# Side-chain swaps in a nanobody against a RelE/ParE family toxin

The starting design is a 122-residue nanobody modelled against the strands and neighbouring loops of a type II toxin-antitoxin system RelE/ParE family toxin from Actinomycetes. Every structure and outcome here is a computational prediction, and none comes from an experiment.

Target sequence: MTDAWTWEYNPDAEHVIAGFPPTVILEVERLADQLAILGRDAVHAGRGPLHGGGLRTLDLYGGRGFLNFIVAEHLRLVLIVRVTWMD

Starting nanobody: QWQLVESGGGLVQAGGSLRLSCTASGFTVSTVIMGWYRQTAGNEREWVAFINSRGRTKYADSVKGRFTISRDNAKNTVYLQMNSLKPEDTAVYYCAAYYVDYGDDYYLYEYWGQGTPVTVSS

Co-folded model of the target and the binder:
């Protein structure tokens, strides 16, 4: 209950999301919130390995962009490590 | 080679305080996520706290308000200050480091210390 999962940009927001349009940042952060709510089950979200520590991918904008994340199970933490968008 | 060495464990009375240290070699503690964990016999290892490379901290609810994680970059050391100790805090305490490899695979690597025992008597 009270040991809820959180998320953060890795290494930091400046490296991962700086310079993106506000609408892209809002969508990334909305998805990150949803991943933290899933907690350990985020290892099943998107495409990637079925265990923590490896890179996972969610589509943005119907596949015109991507959100990359890692599930750090022992930290109860979702790391947002890269965002890509086209157009 | 990455190493983590914990120290500062021991016997302390309930209500007392203890400071654990975790000294790193082979990497700089301010460049990775550092965490503290604890384990009692017959149970899974329990997360206690972390500090990320930017200095943001998070705590397990069972220790929030009583324990503080901090970092001394000059000594390449992370601390766990444990106040208002209770018998249920008795455990072996472990330090861990988490590093994201931004190379070919974007993989999270995990390193552990050997542990330092803490006993809280009533």
């Amino acid at each position: 209950m009270t040991d809820a999962w959180t998320w953060e940009y890795n290494p930091d927001a400046e490296h991962v999301i700086a310079g993106f349009p506000p609408t892209v940042i809002l969508e990334v952060e909305r998805l990150a919130d949803q991943l933290a709510i899933l907690g350990r089950d985020a290892v099943h979200a998107g495409r990637g390995p079925l265990h923590g520590g490896g890179l996972r991918t969610l589509d943005l904008y119907g596949g015109r962009g991507f959100l990359n994340f890692i599930v750090a199970e022992h930290l109860r933490l979702v790391l947002i490590v890269r965002v890509t968008w086209m157009d | 080679q990455w190493q983590l060495v914990e120290s500062g464990g021991g016997l302390v009375q309930a209500g007392g305080s203890l400071r654990l240290s975790c000294t790193a070699s082979g990497f700089t503690v301010s460049t990775v996520i550092m965490g503290w964990y604890r384990q009692t016999a017959g149970n899974e290892r329990e997360w206690v706290a972390f500090i990320n490379s930017r200095g943001r901290t998070k705590y397990a609810d069972s220790v929030k308000g009583r324990f503080t994680i901090s970092r001394d970059n000059a000594k390449n050391t992370v601390y766990l200050q444990m106040n208002s100790l209770k018998p249920e805090d008795t455990a072996v305490y472990y330090c861990a480091a988490y590093y994201v490899d931004y190379g070919d695979d974007y993989y999270l690597y995990e390193y552990w210390g050997q542990g330092t025992p803490v006993t809280v008597s009533s």

Numbering runs sequentially along each chain, without an antibody scheme. Target residues are always identified as such, and all others belong to the nanobody.

The CDR3 loop covers the most ground, reaching from target Asn10 across Val81 and Ile70 to the target's glycine-rich loop around Gly53. CDR2 lies along the target's N-terminal stretch, from Ala4 to Asp12. Ile33, Tyr37, Phe50 and Tyr98 gather around target His74 and Leu75, which sit in a short helix. This design is the first lead, and each variant is made from the current lead and compared with it.

1. What does aspartate in place of Tyr107 do? This CDR3 tyrosine lies against target Gly53 and Gly54. The swap is expected to hurt. Aspartate finds no lasting contact, and neighbouring Leu108 loses its backbone hydrogen bond to target Gly53. A broad ring probably suits the exposed backbone of a glycine loop better than a small charged group does.

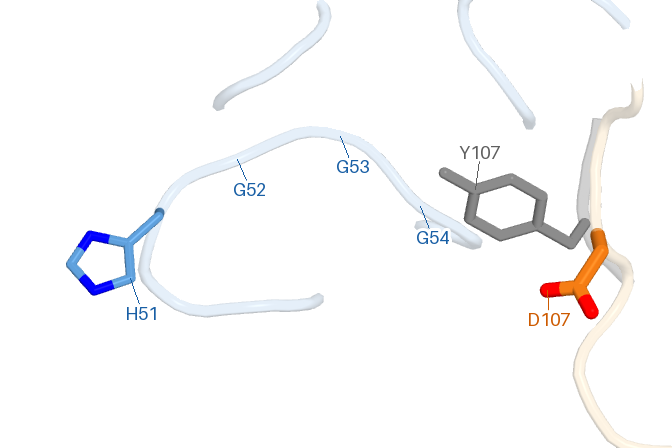
Aspartate (orange) in place of Tyr107 (gray), with target His51, Gly52, Gly53 and Gly54 in blue. In every panel, a dashed line is a polar contact in that particular model; some don't hold up in repeat predictions, and the text doesn't count them.

2. How does phenylalanine in place of Tyr102 fare? In CDR3, Tyr102 hydrogen-bonds to both the backbone and side chain of target Asn10 and rests against target Pro11. This is expected to hurt badly. No reliable bound arrangement emerges, so new contacts cannot be read. Only a hydroxyl is removed, which suggests that its hydrogen bonds help anchor the loop.

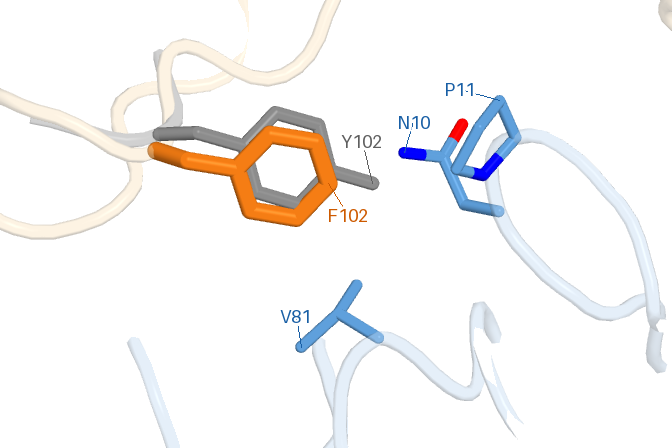
Phenylalanine in place of Tyr102, with target Asn10, Pro11 and Val81.

3. What about glutamine in place of Leu108? This CDR3 leucine pairs its backbone with target Gly53 and nestles against target Ile70 and Ala72. Glutamine is expected to hurt. The nanobody shifts, and of those contacts only the one with target Ile70 survives. A polar amide is likely a poor match for this nonpolar patch.

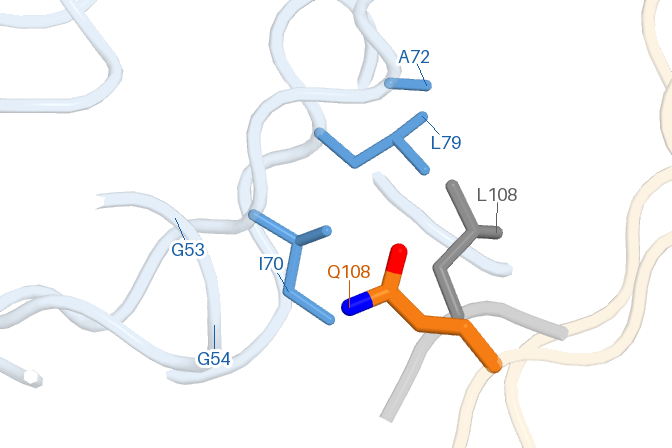
Glutamine in place of Leu108, with target Gly53, Ile70 and Ala72.

4. What happens with valine in place of Tyr102 and methionine in place of Tyr106? The first tyrosine bonds to target Asn10, while the second, also in CDR3, covers target Leu55, Val81 and Arg82. Together the swaps are expected to hurt. Methionine keeps the same partners, but valine has no stable contact and the nanobody moves. Position 102 is the likelier cause, though the pair does not separate them.

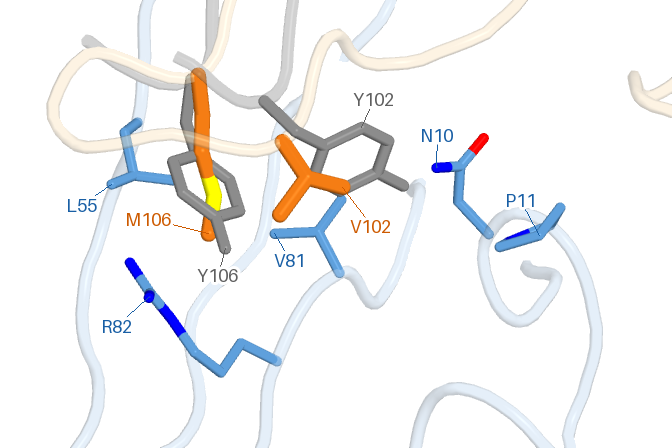
Valine and methionine in place of Tyr102 and Tyr106, with target Asn10, Leu55, Val81 and Arg82.

5. How do histidine in place of Arg54 and leucine in place of Tyr102 work out? Arg54, in CDR2, forms a salt bridge with target Asp12, close to where Tyr102 holds target Asn10. The combination is expected to hurt. Histidine still touches target Asp12 without the bridge, leucine only grazes target Val81, and the nanobody shifts. Leucine's lack of a hydrogen-bonding tip is a plausible contributor.

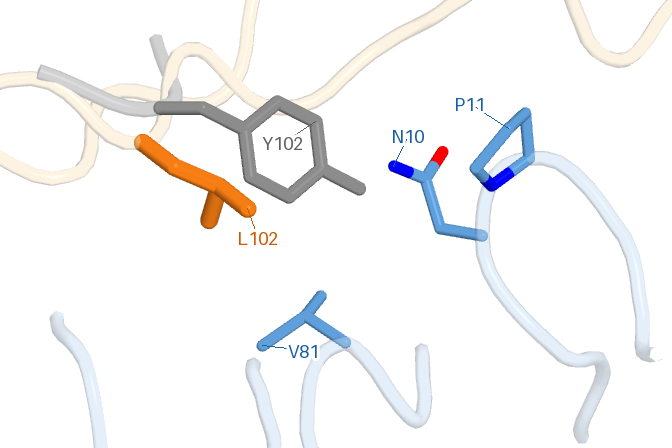
Leucine in place of Tyr102, with target Asn10, Pro11 and Val81.

6. What comes of tyrosine in place of Phe50? This CDR2 ring sits against target Leu75 and Leu77. The swap is expected to help, and the variant becomes the current lead. Tyrosine keeps both leucine contacts and adds a hydrogen bond to target Glu8. A polar tip may suit this spot, where a greasy patch meets a polar strand.

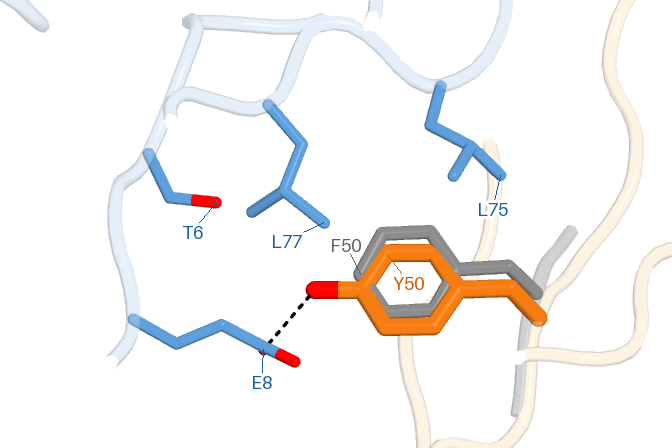
Tyrosine in place of Phe50, with target Thr6, Glu8, Leu75 and Leu77.

7. What does tryptophan in place of Tyr102 change? The tyrosine contacts target Asn10 and Pro11. The larger ring is expected to hurt. It leans on target Val81 and gives up the bonds to target Asn10, suggesting that aromatic bulk cannot replace a well-placed hydroxyl.

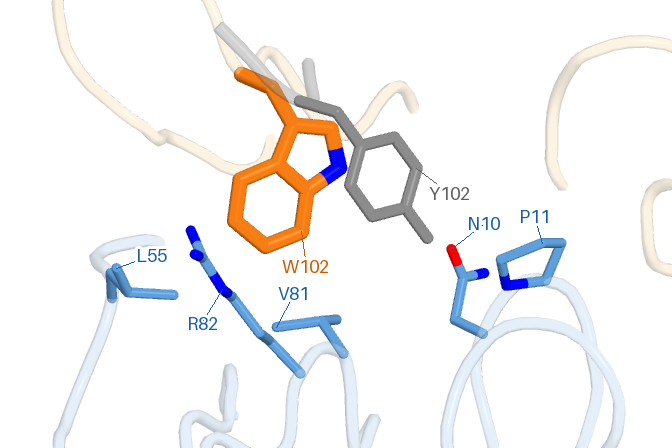
Tryptophan in place of Tyr102, with target Asn10, Pro11 and Val81.

8. What follows from alanine in place of Tyr98 and proline in place of Tyr106? Tyr98, early in CDR3, presses on target His74 and Leu75, while Tyr106 spans target Leu55, Val81 and Arg82. This pair is expected to hurt. Alanine scarcely reaches target Leu75, proline retains only target Leu55, and contacts around the helix rearrange. Lost packing at either site could be responsible.

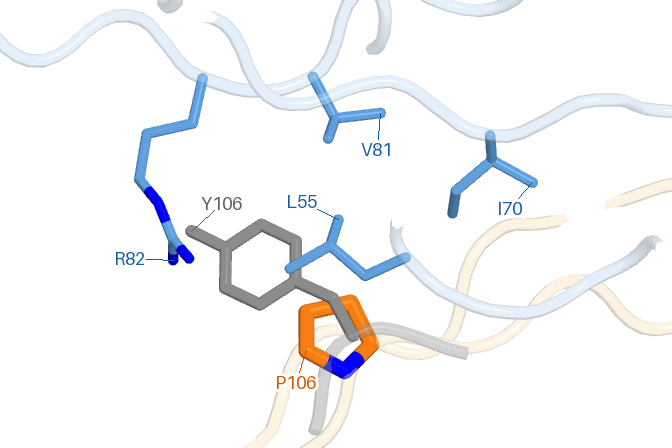
Proline in place of Tyr106, with target Leu55, Val81 and Arg82.

9. How does the lead respond to tyrosine in place of Val100 and isoleucine in place of Tyr106? The CDR3 valine touches target Asn10 and Ile70, and Tyr106 lies over target Leu55, Val81 and Arg82. These swaps are expected to hurt a great deal. The nanobody cannot be placed with confidence. Crowding by a large ring at 100 is conceivable, but there are no contacts to confirm it.

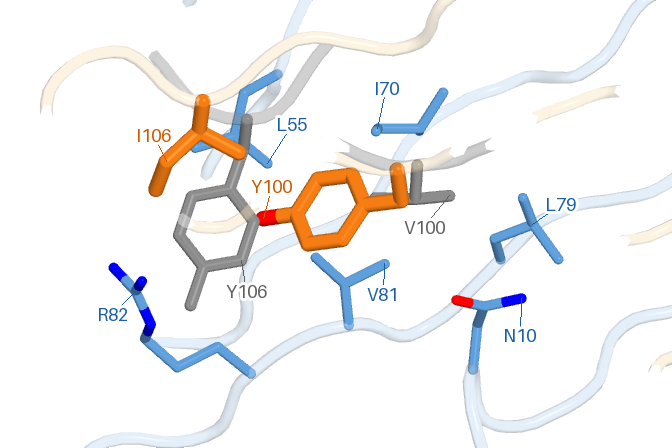
Tyrosine and isoleucine in place of Val100 and Tyr106, with target Asn10, Leu55, Ile70 and Val81.

10. What is the effect of isoleucine in place of Ser53? This CDR2 serine just brushes target Pro11. The swap is expected to make little difference, and the current lead stays. Isoleucine does settle against the proline, but that extra contact apparently adds little alone.

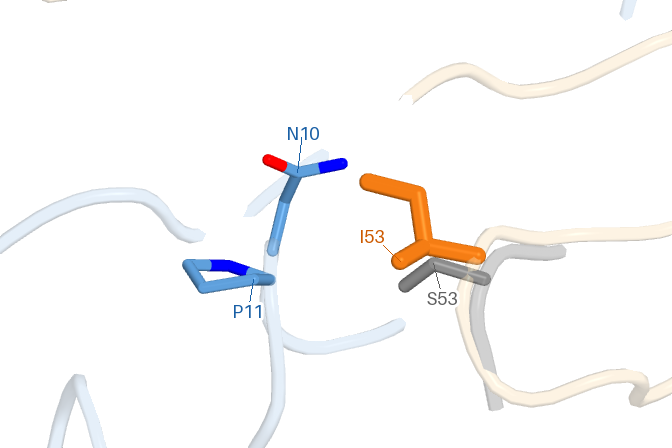
Isoleucine in place of Ser53, with target Asn10 and Pro11.

11. And isoleucine in place of both Ser53 and Tyr106? The serine skims target Pro11, and the tyrosine meets target Leu55, Val81 and Arg82. The pair is expected to help, and both swaps join Tyr50 in the current lead. Ile53 rests on the proline, while Ile106 keeps the tyrosine's partners. Since Ile53 alone changes little, the gain seems to need Ile106, by itself or in combination. A compact hydrophobic side chain may fit that patch better.

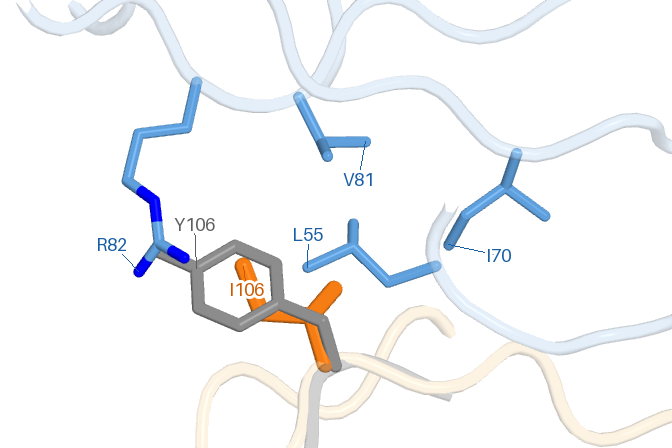
Isoleucine in place of Tyr106, with target Leu55, Val81 and Arg82.

12. What do phenylalanine in place of Tyr102 and methionine in place of Leu108 do together? Tyr102 bonds to target Asn10 and now touches target Pro11 and Val81, while Leu108 contacts target Gly53, Ile70 and Ala72. The variant is expected to hurt severely. Methionine preserves the leucine's contacts and phenylalanine preserves the ring's packing, but the bonds to target Asn10 vanish. Alongside variant 2, this points to the missing hydroxyl, without clearing methionine.

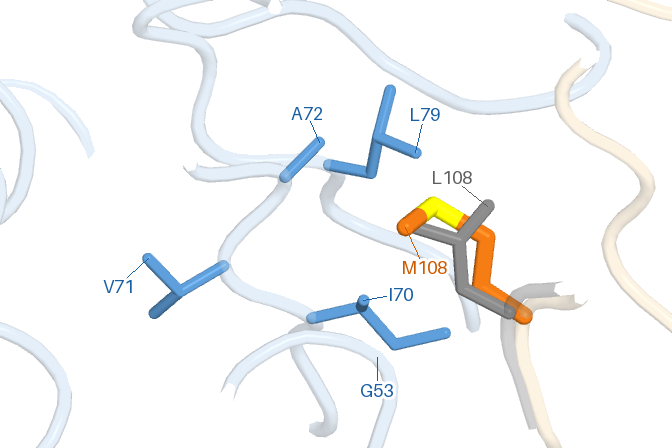
Methionine in place of Leu108, with target Gly53, Ile70 and Ala72.

13. How about glutamate in place of Tyr50? The tyrosine bonds to target Glu8 and lies on target Leu75 and Leu77. This is expected neither to help nor to hurt, so Tyr50 stays. Glutamate keeps only the contact with target Leu75. The contacts do not explain this tolerance, and it cautions against treating the bond to target Glu8 as essential.

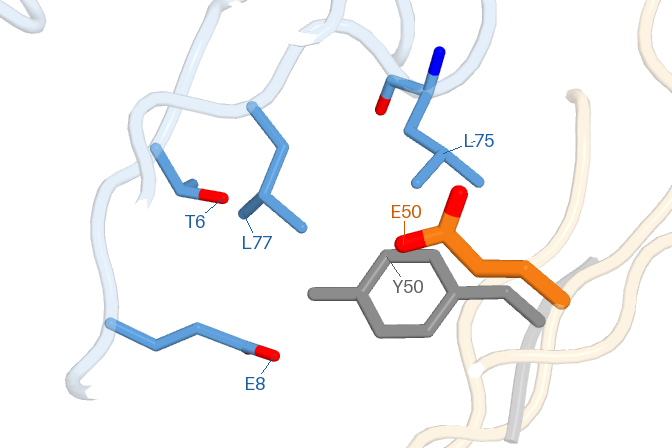
Glutamate in place of Tyr50, with target Glu8, Leu75 and Leu77.

14. What does alanine in place of Tyr98 do on its own? The ring sits against target His74 and Leu75. Removing it is expected to hurt. Alanine hardly reaches target Leu75, Ile33 and Tyr50 lose that residue too, and Tyr37 loses its bond to the backbone of target His74. The ring likely helps seat the whole cluster around the helix.

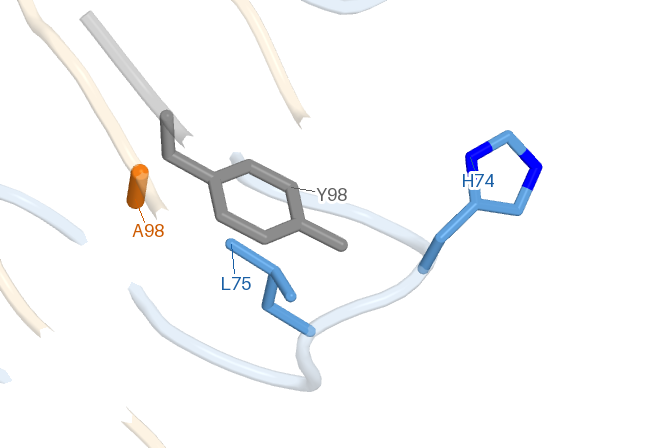
Alanine in place of Tyr98, with target His74 and Leu75.

15. Where does asparagine in place of Tyr102 leave the design? The tyrosine bonds to target Asn10 and touches target Pro11 and Val81. The change is expected to hurt. Asparagine can form hydrogen bonds, yet it holds no consistent contact here, probably because it is too short to span the gap.

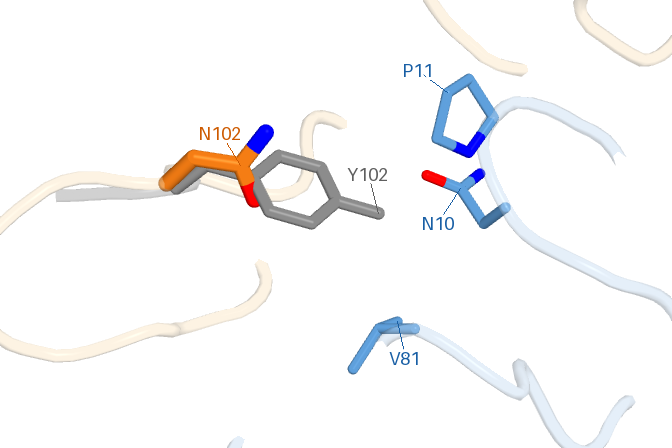
Asparagine in place of Tyr102, with target Asn10, Pro11 and Val81.

16. What happens with phenylalanine in place of Tyr50 and tyrosine in place of Ile106, restoring both starting residues? Tyr50 engages target Glu8, Leu75 and Leu77, and Ile106 covers target Leu55, Val81 and Arg82. The reversal is expected to hurt. The bond to target Glu8 goes, while the other partners remain. This agrees with variants 6 and 11, though each swap's share is unknown.

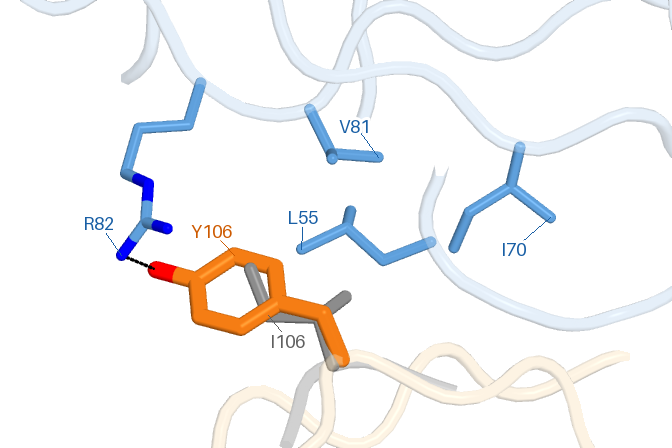
Tyrosine in place of Ile106, with target Leu55, Val81 and Arg82.

17. How does arginine in place of Lys58 fare? In the current lead, this CDR2 lysine hydrogen-bonds to target Thr6. Arginine is expected to help, and it is carried forward. It lies against target Thr6 and bonds to the backbone of target Ala4, while Asp61 gains packing against target Asp3. Its broad, flat guanidinium group may be better at packing and bonding at once.

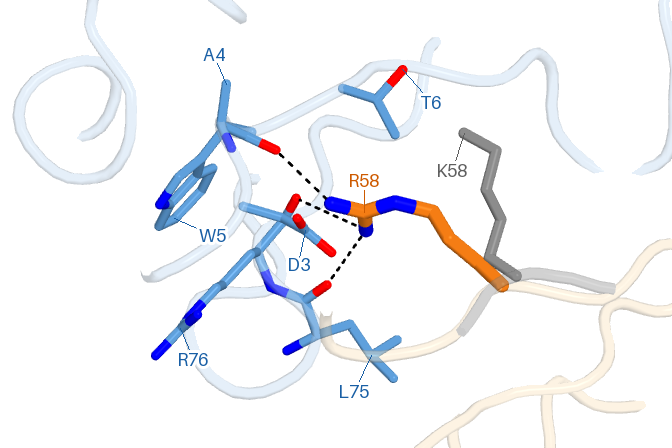
Arginine in place of Lys58, with target Asp3, Ala4 and Thr6.

18. What about aspartate in place of Ile53 and glutamate in place of Arg58? Ile53 rests on target Pro11, and Arg58 meets target Ala4 and Thr6. The two acids are expected to hurt greatly. Each makes only a glancing contact, and the bond to target Ala4 is gone. Repulsion is a reasonable guess, since this stretch carries target Asp3, Glu8 and Asp12, but neither swap is tested alone.

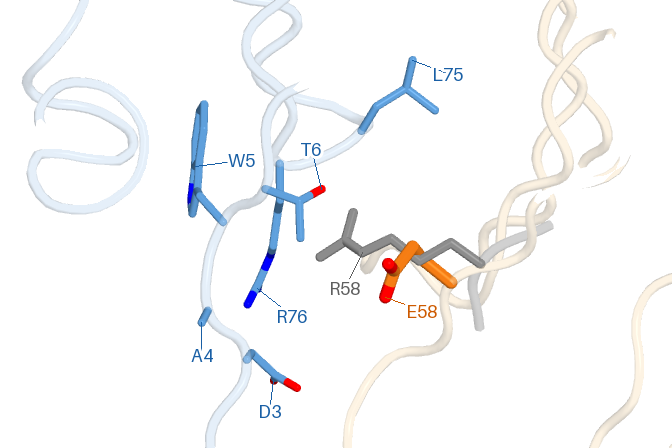
Glutamate in place of Arg58, with target Asp3, Ala4 and Thr6.

19. What does glycine in place of Arg54 do? The arginine lies against target Asp12 and forms a salt bridge with it. Predicted binding is about unchanged, and the current lead keeps Arg54. Glycine makes no persistent contact, so the bridge may be worth little, as is common when water competes for surface charges.

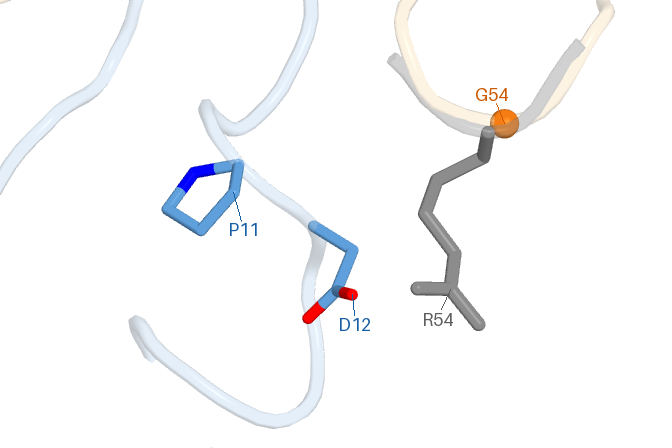
Glycine in place of Arg54, with target Pro11 and Asp12.

The best design overall is variant 17, with tyrosine in place of Phe50, isoleucine in place of both Ser53 and Tyr106, and arginine in place of Lys58. Together these swaps are expected to help greatly relative to the start, and the interface is predicted with confidence.

Final nanobody: QWQLVESGGGLVQAGGSLRLSCTASGFTVSTVIMGWYRQTAGNEREWVAYINIRGRTRYADSVKGRFTISRDNAKNTVYLQMNSLKPEDTAVYYCAAYYVDYGDDIYLYEYWGQGTPVTVSS

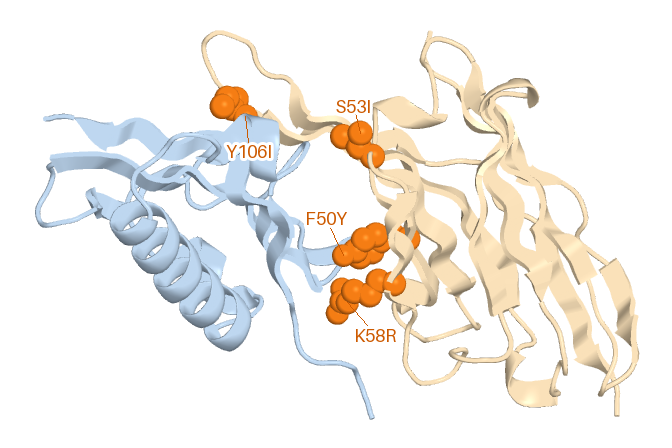
The final complex, with the target pale blue, the nanobody pale orange, and the changed side chains Tyr50, Ile53, Arg58 and Ile106 as orange spheres.

So what does this target want from a binder? Most consistently, the predictions favor tyrosine at 102, whose hydroxyl reaches target Asn10. They also favor a large ring at 98 against the target's helix, a ring at 107 along its glycine-rich loop, and leucine at 108 over target Ile70 and Ala72.

Around that core, they favor isoleucine at 106, paired with Ile53, and arginine at 58 beside the target's N-terminal stretch. Position 50 prefers tyrosine to phenylalanine, although glutamate does about as well as tyrosine. Position 54 can lose its salt bridge at little predicted cost, so a visible contact is not always an important one.

The predictions argue against replacing Tyr102, even with another aromatic, against shrinking Tyr98, and against aspartate at 107 or glutamine at 108. On the weaker evidence of paired swaps, they also discourage a bulky ring at 100 and acids at 53 and 58, which face an already acidic part of the target.